# Side-chain replacements in a minibinder against oxidized purine nucleoside triphosphate hydrolase

The target was oxidized purine nucleoside triphosphate hydrolase from Bacteria candidate phyla, possibly a single domain of it.

Target sequence: MRQDTLVFLLKPETEEILLAMKKRGFGEGKFNGVGGKVAPGEAIEAGAVREAHEEIGVEIEPMNLEKVAELQFSFQGKPDWSIHCHTFICRTWKGLPRESDEMAPQWFPISGIPYERMWIDDKYWLPLVLEGWKLDARFHFNPDGSEILSKSIVRIE

Starting binder: MNWVLPEIKPDGDKIRVIARNLKTGKEITVIVTKDIVIPVKKKDVKLIDDELLDQLIQAANRILNGQ

The two are predicted to dock like this:
Amino acid sequence: MRQDTLVFLLKPETEEILLAMKKRGFGEGKFNGVGGKVAPGEAIEAGAVREAHEEIGVEIEPMNLEKVAELQFSFQGKPDWSIHCHTFICRTWKGLPRESDEMAPQWFPISGIPYERMWIDDKYWLPLVLEGWKLDARFHFNPDGSEILSKSIVRIE
Amino acid sequence: MNWVLPEIKPDGDKIRVIARNLKTGKEITVIVTKDIVIPVKKKDVKLIDDELLDQLIQAANRILNGQ
């Protein structure tokens, strides 16, 4: 199963979350946290740090990553597409987020997260995480990811 | 099959479930609202296997969405 990372930067004093718009390719035009595929032999947190730096130029110490969710994604008729996504919140980093060829970062108030411009699952779990939950969640999609066929969310903290 | 649900109490948009493991005798209490599962005691998370999770979601769907 493919291992992915996902990191959301939070500014607690202003209640803002950083989302980045994918500028091209699969998921073009959608906002998400920063992250991607963990490389062979790479520790999960190291992959999260590397992807954040590559995509928006920030430097994160692994100790500042707070694991908040384990997400499992599967797609009807595409068993090889299954993804285990390790999701983190980070409140401390160095540098200013900047645009790259792949991603355009933008700050949003937590109260104004554009769920309609994100993957369809985010509205079901991201609000819970932002309220302080830690969770394990599973989403089974139709083949193109436009519809959730089944889901489960288990609060673990 | 290792799990039974001897008690299910609906309460608005959620159900409260007591689950009992027939092999170990362990009982846990879980709150379920739609597809969200919340063990009342955090330590009981590790006891929620795939069999129990499926049963809890089915029970919630039957009781909360079948009306």
């Amino acid at each position: 199963m493919r291992q992915d990372t996902l990191v959301f930067l939070l500014k607690p004093e202003t209640e803002e979350i950083l989302l980045a718009m994918k500028k091209r390719g699969f998921g073009e035009g959608k906002f998400n946290g920063v992250g991607g595929k963990v490389a062979p032999g790479e520790a999960i947190e190291a992959g999260a740090v590397r992807e954040a730096h590559e995509e928006i130029g920030v430097e994160i110490e692994p100790m500042n990553l707070e694991k908040v969710a384990e997400l499992q994604f599967s797609f009807q008729g595409k068993p090889d597409w299954s993804i285990h996504c390790h999701t983190f919140i980070c409140r401390t980093w160095k540098g200013l987020p900047r645009e790259s060829d792949e991603m355009a970062p933008q700050w949003f108030p937590i109260s104004g997260i554009p769920y309609e411009r994100m993957w369809i699952d985010d509205k079901y779990w991201l609000p819970l995480v932002l309220e302080g939950w830690k969770l394990d969640a599973r989403f089974h999609f139709n083949p193109d990811g436009s519809e959730i066929l089944s889901k489960s969310i288990v609060r673990i903290e | 099959m290792n799990w039974v649900l001897p008690e299910i109490k609906p309460d608005g948009d959620k159900i409260r479930v007591i689950a009992r493991n027939l092999k170990t005798g362990k009982e846990i209490t879980v709150i379920v609202t739609k597809d969200i599962v919340i063990p009342v005691k955090k330590k009981d998370v590790k006891l929620i296997d795939d069999e129990l999770l499926d049963q809890l979601i089915q029970a919630a769907n039957r009781i909360l969405n079948g009306q």

All structures and outcomes below were predicted by computation, and none was measured.

1. Val37→Ile. In the starting binder, which served as the first reference, Val37 of the fourth strand formed backbone hydrogen bonds with target Ile153 and Arg155 and lay against Val154. The prediction was no appreciable change in binding, and the reference was retained. Ile37 made the same contacts, although binder Leu53 lost touch with target Val154. Both side chains are nonpolar and β-branched, which probably made them interchangeable in this strand pairing.

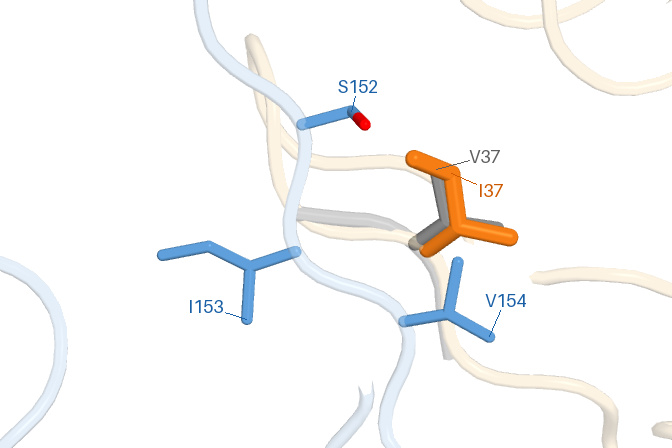
Val37→Ile near target Ser152, Ile153 and Val154, with the old side chain gray, the new one orange and target residues blue, as in all close-ups. These views use one predicted model apiece and draw its polar contacts as dashes; the text counts only contacts that most of the models share.

2. Asp35→Leu. Binder Asp35, in the loop before the fourth strand, rested against target Lys151, formed a salt bridge with it and shared a backbone hydrogen bond with Ile153. With leucine in place, the binder was predicted to bind less well, and the mutant was dropped. It could not be positioned reliably on the target. A nonpolar side chain may have been a poor substitute beside the charged lysine.

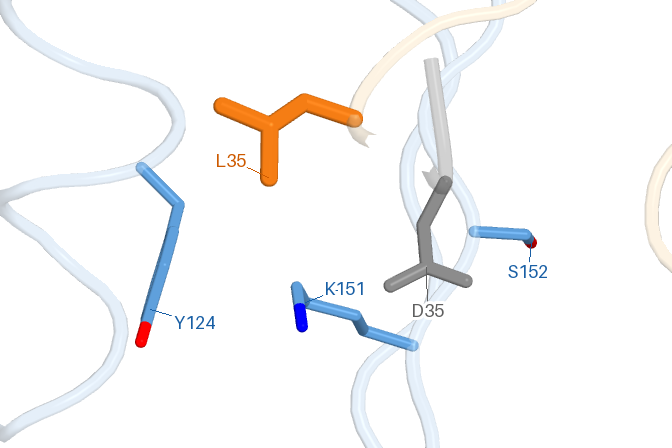
Asp35→Leu with target Tyr124, Lys151 and Ser152.

3. Pro39→Gln. Pro39, in the binder's fourth strand, only grazed target Val154 and Arg155. After the replacement, predicted affinity fell below that of the reference, which was kept. The binding mode was uncertain, and proline's faint contacts did not explain the loss. A flexible, polar side chain may have suited this part of the strand poorly.

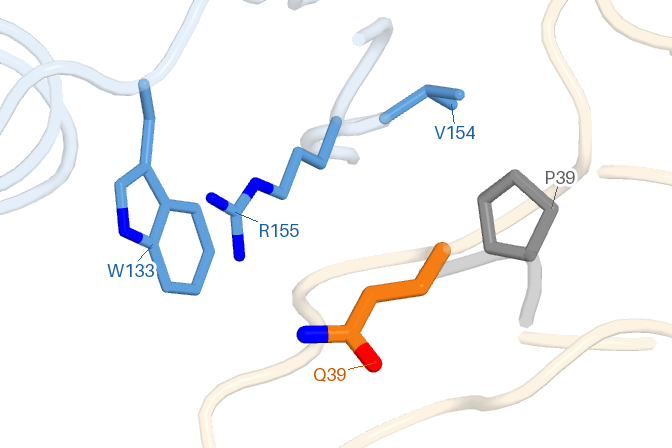
Pro39→Gln with target Trp133, Val154 and Arg155.

4. Ile57→Asp. Ile57, in the binder's second helix, lay against target Ser152. With aspartate, the binder was expected to hold the target less firmly, and the change was discarded. No dependable arrangement of the complex emerged. Aspartate is costly to bury and favors helices less than isoleucine, and either property could have contributed.

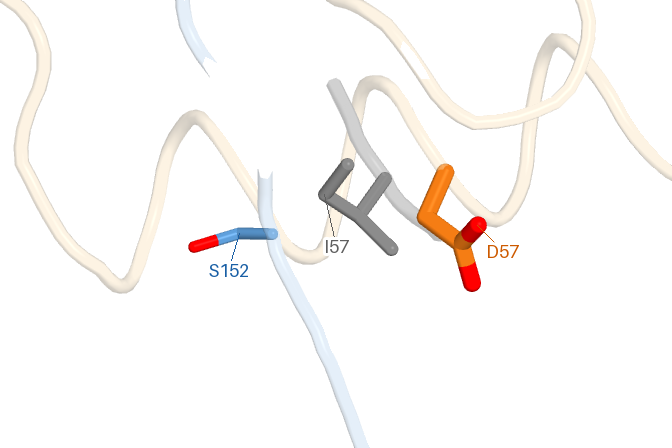
Ile57→Asp beside target Ser152.

5. Leu53→Ser. One helical turn earlier, binder Leu53 covered target Ser152 and Val154. The prediction was a worse binder, so the reference stood. The mutant's placement was too uncertain to assign contacts. Serine was probably too short to reach across from the helix and cover the target strand.

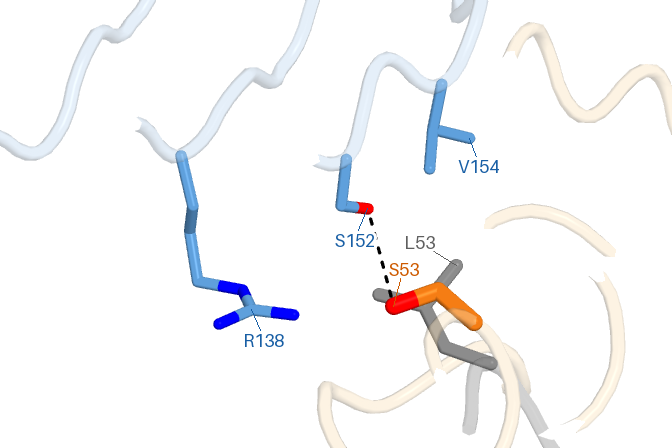
Leu53→Ser with target Arg138, Ser152 and Val154.

6. Leu53→Arg. This replacement also removed the leucine that lay over target Ser152 and Val154. With arginine in place, the binder was predicted to bind far better, and this mutant became the reference. Arg53 preserved both contacts and added a hydrogen bond to target Ser152, a salt bridge to Asp136 and a hydrogen bond to the Asp136 backbone. It also lay against target Arg138, despite their like charges. Its long aliphatic stem apparently did leucine's job, while its guanidinium tip reached polar partners that outweighed any repulsion.

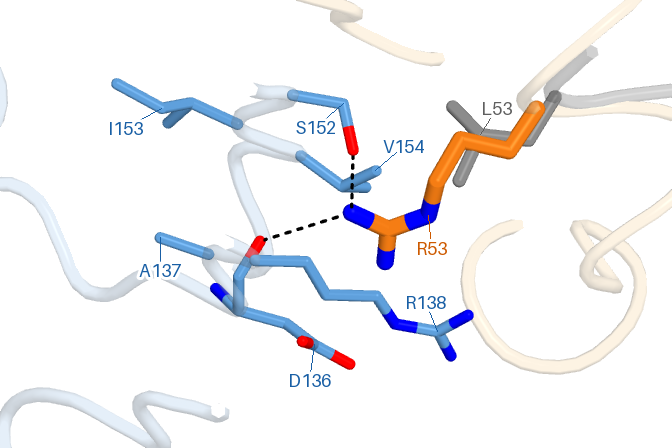
Leu53→Arg with target Asp136, Arg138, Ser152 and Val154.

7. Asn2→Gly. Asn2, in the binder's N-terminal loop, had no persistent contact with the target. After the replacement, predicted affinity was roughly level with that of the reference, which was left unchanged. Gly2 made no lasting contact either, consistent with a position outside the interface.

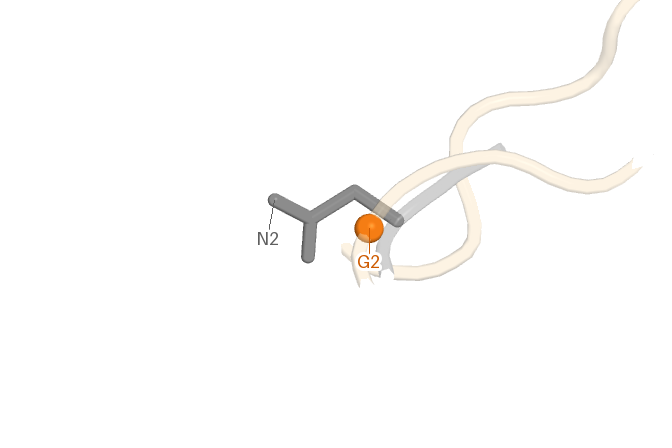
Asn2→Gly, with no target residue near enough to be drawn.

8. Pro39→Val. In the reference carrying Arg53, binder Pro39 still only brushed target Val154 and Arg155. With valine, the modelled binder held the target far more firmly, and this double mutant became the reference. Val39 settled against target Trp133, and the binder shifted. Its Asp35 gave up target Lys151 and Ile153 for Tyr124, while its Ile36 moved onto Lys151 and Ser152. The backbone hydrogen bonds once made by binder Asp35 and Val37 now came from Ile36 and Ile38, so the strand pairing had slipped by one residue. Valine favors strands and, unlike glutamine, offers a compact nonpolar surface to tryptophan, which may have stabilized the new register.

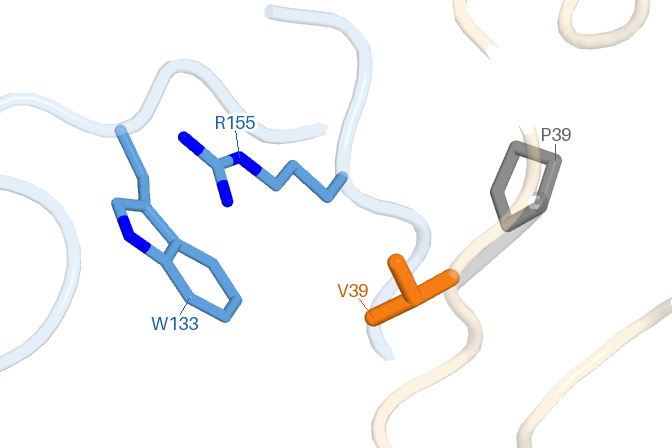
Pro39→Val with target Trp133 and Arg155, the old binder being superimposed on the new pose.

9. Arg53→His. Binder Arg53 formed a salt bridge with target Asp136, hydrogen-bonded to that residue's backbone and to Ser152, and lay against Ser152 and Arg138. The prediction was a far worse binder, and arginine was retained. His53 kept only the contact and hydrogen bond with target Ser152. The binder moved, with its Val39 meeting target Arg155 and Glu157 and its Asp35 leaving Tyr124. Shorter and mostly uncharged, histidine probably could not anchor the helix to target Asp136.

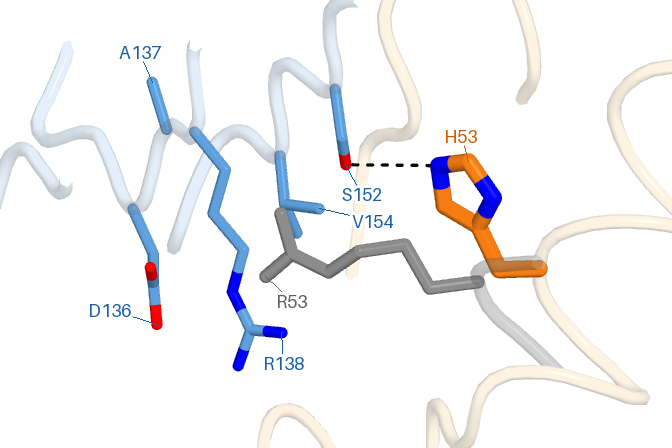
Arg53→His with target Asp136, Arg138, Ser152 and Val154.

10. Asp35→Asn. In the current reference, binder Asp35 rested against target Tyr124 and had no salt bridge. With asparagine in place, the binder was predicted to bind about equally well, and the reference was kept. Asn35 maintained the tyrosine contact. In this register, the size and shape of the side chain appeared to matter more than its charge.

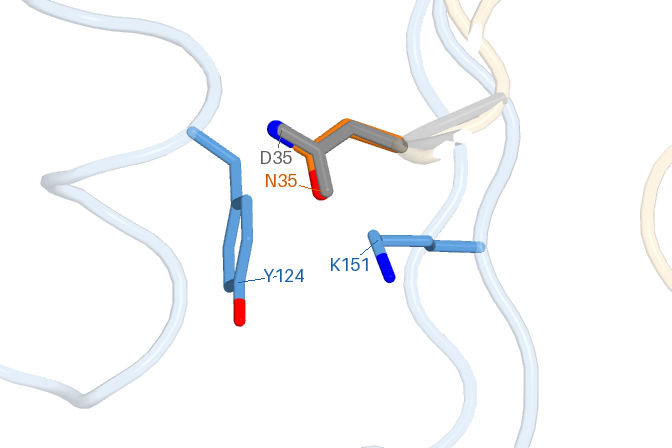
Asp35→Asn with target Tyr124 and Lys151.

11. Ile48→Tyr. Ile48, in the loop between the binder's helices, made only marginal contact with target Val154. After the replacement, predicted affinity dropped far below that of the reference, and the mutant was rejected. It had no well-defined position on the target. So slight a contact could not account for the loss, although isoleucine may have supported the local shape of the binder in a way that tyrosine could not.

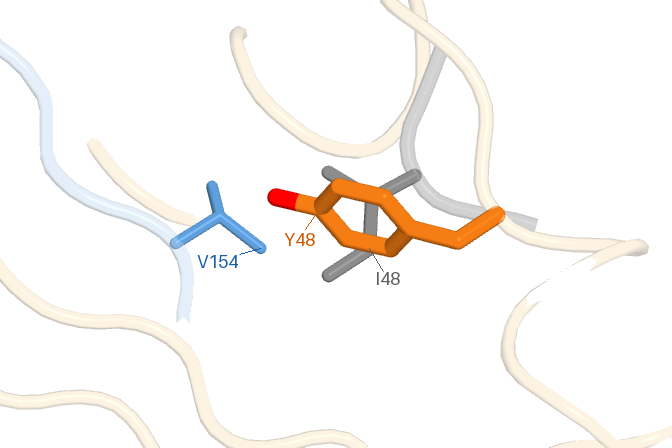
Ile48→Tyr beside target Val154.

12. Val37→Phe. Since the register change, binder Val37 had sat in a nonpolar patch formed by target Leu128, Trp133 and Ile153. With phenylalanine, the modelled binder held the target far less firmly, so valine stayed. Phe37 lay instead against target Ser152 and Val154, with backbone hydrogen bonds to Ile153 and Arg155, and binder Asp35 regained its salt bridge to target Lys151. The strand had thus returned to its starting register, probably because the ring was too bulky for the patch. The earlier tolerance of isoleucine had applied to a different environment.

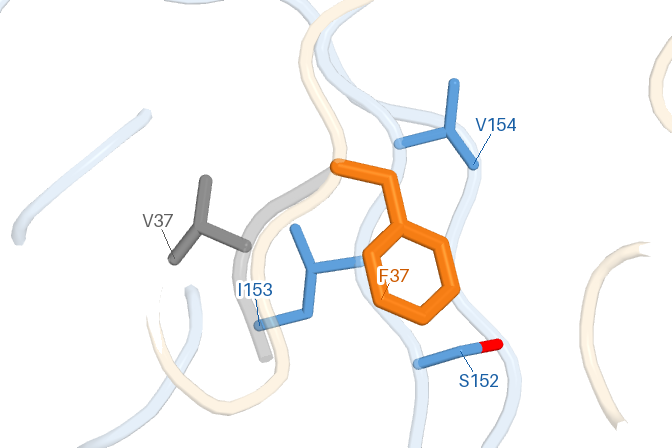
Val37→Phe with target Ser152, Ile153 and Val154, the old binder being superimposed on the new pose.

13. Asp35→Ser. This replacement again altered the binder loop residue that touched target Tyr124. The prediction was a far worse binder, and it was not carried forward. Ser35 lay against target Lys151 and hydrogen-bonded to the backbones of Lys151 and Ile153. Binder Ile36 turned to target Trp133 and Ile153, and binder Val37 paired with Ile153, as in the starting register. Serine may have been too small to keep the tyrosine contact that aspartate and asparagine shared, while its hydrogen bonding favored the older alignment.

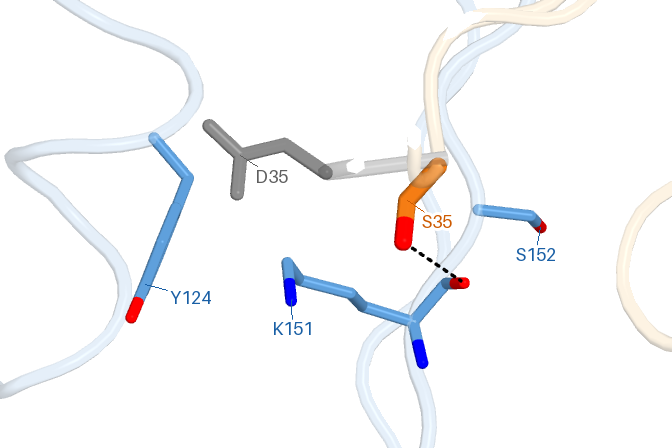
Asp35→Ser with target Tyr124, Lys151 and Ser152.

14. Ile48→Met. Binder Ile48 lay at the fringe of the interface, just reaching target Val154. With methionine in place, the binder was predicted to bind far worse, and the reference was retained. Met48 had no stable target contact. Binder Asp35 returned from target Tyr124 to Lys151 and Ile153, and binder Ile36 left Lys151 and Ser152. Local contacts did not explain these distant changes. Together with the tyrosine mutant, the result suggested an indirect, structural role for isoleucine's branched shape.

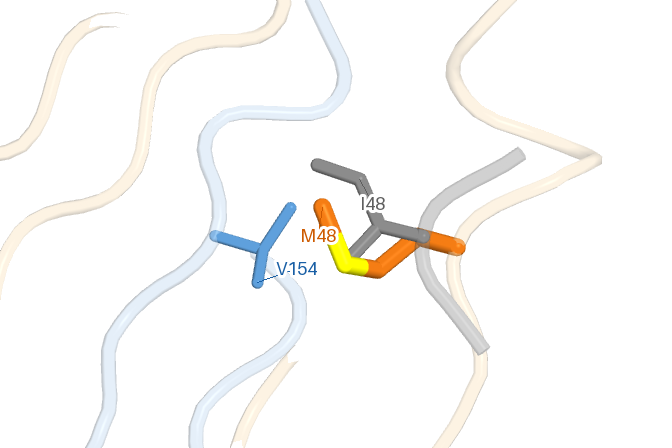
Ile48→Met beside target Val154.

15. Arg53→Pro. Binder Arg53 linked the second helix to target Asp136, Arg138 and Ser152. After the replacement, predicted affinity showed a large loss relative to the reference, which remained in place. The complex could not be modelled with confidence. Proline can make none of arginine's side-chain hydrogen bonds and, lacking a backbone amide hydrogen, may also have distorted the helix.

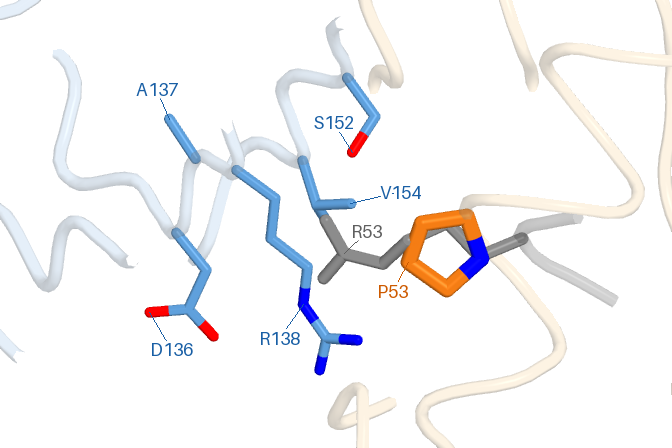
Arg53→Pro with target Asp136, Arg138, Ser152 and Val154.

16. Val45→Phe. Val45, in the binder's first helix, rested against target Ile156. With phenylalanine, the binder was expected to hold the target far less firmly, and the mutant was discarded. Phe45 touched target Asp136, Val154 and Arg155 as well as Ile156. However, binder Asp35, Val37 and Val39 lost their respective contacts with target Tyr124, Leu128 and Trp133. The ring probably displaced the fourth strand from that surface, at a cost that its extra contacts did not repay.

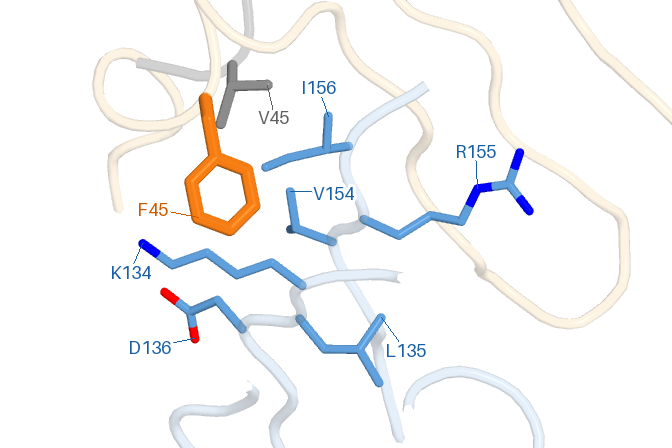
Val45→Phe with target Asp136, Val154, Arg155 and Ile156.

The best design overall was mutant 8, Leu53→Arg + Pro39→Val, which was predicted to bind far better than the starting binder and had a confidently modelled interface.

Final binder: MNWVLPEIKPDGDKIRVIARNLKTGKEITVIVTKDIVIVVKKKDVKLIDDELRDQLIQAANRILNGQ

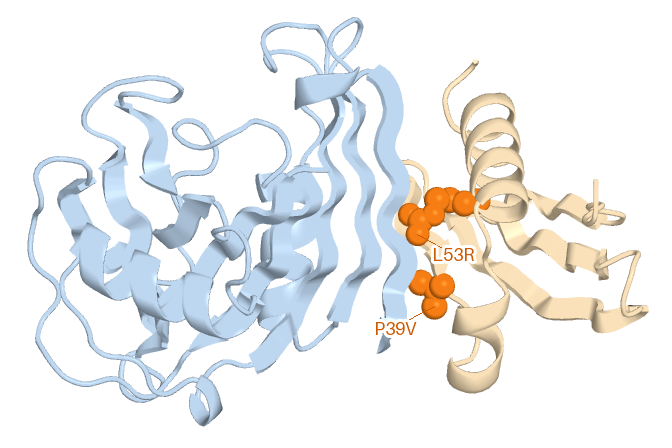
The final complex, with the target pale blue, the binder pale orange and the side chains that differ from the start shown as orange spheres.

For this target, the predictions favored a binder strand paired with the backbone of target Ile153 and Arg155 through binder Ile36 and Ile38. That register placed compact, nonpolar valines at binder positions 37 and 39, the first against target Leu128, Trp133 and Ile153 and the second against Trp133. Binder position 35 accepted aspartate or asparagine beside target Tyr124.

On the helical side, the predictions favored arginine at binder position 53, long enough to cover target Ser152 and charged to pair with Asp136. Binder Asp50 formed a salt bridge with target Arg138 in both the starting and final designs, but was never varied. Nonpolar support came from binder Val45 against target Ile156 and binder Ile57 against target Ser152, and binder Ile48 was best left alone despite its minimal contact.

The predictions disfavored phenylalanine at binder position 37 or 45, glutamine at 39, leucine or serine at 35, tyrosine or methionine at 48, aspartate at 57, and serine, histidine or proline at 53. Added local contacts did not improve predicted binding when the strand lost its favored position on the target.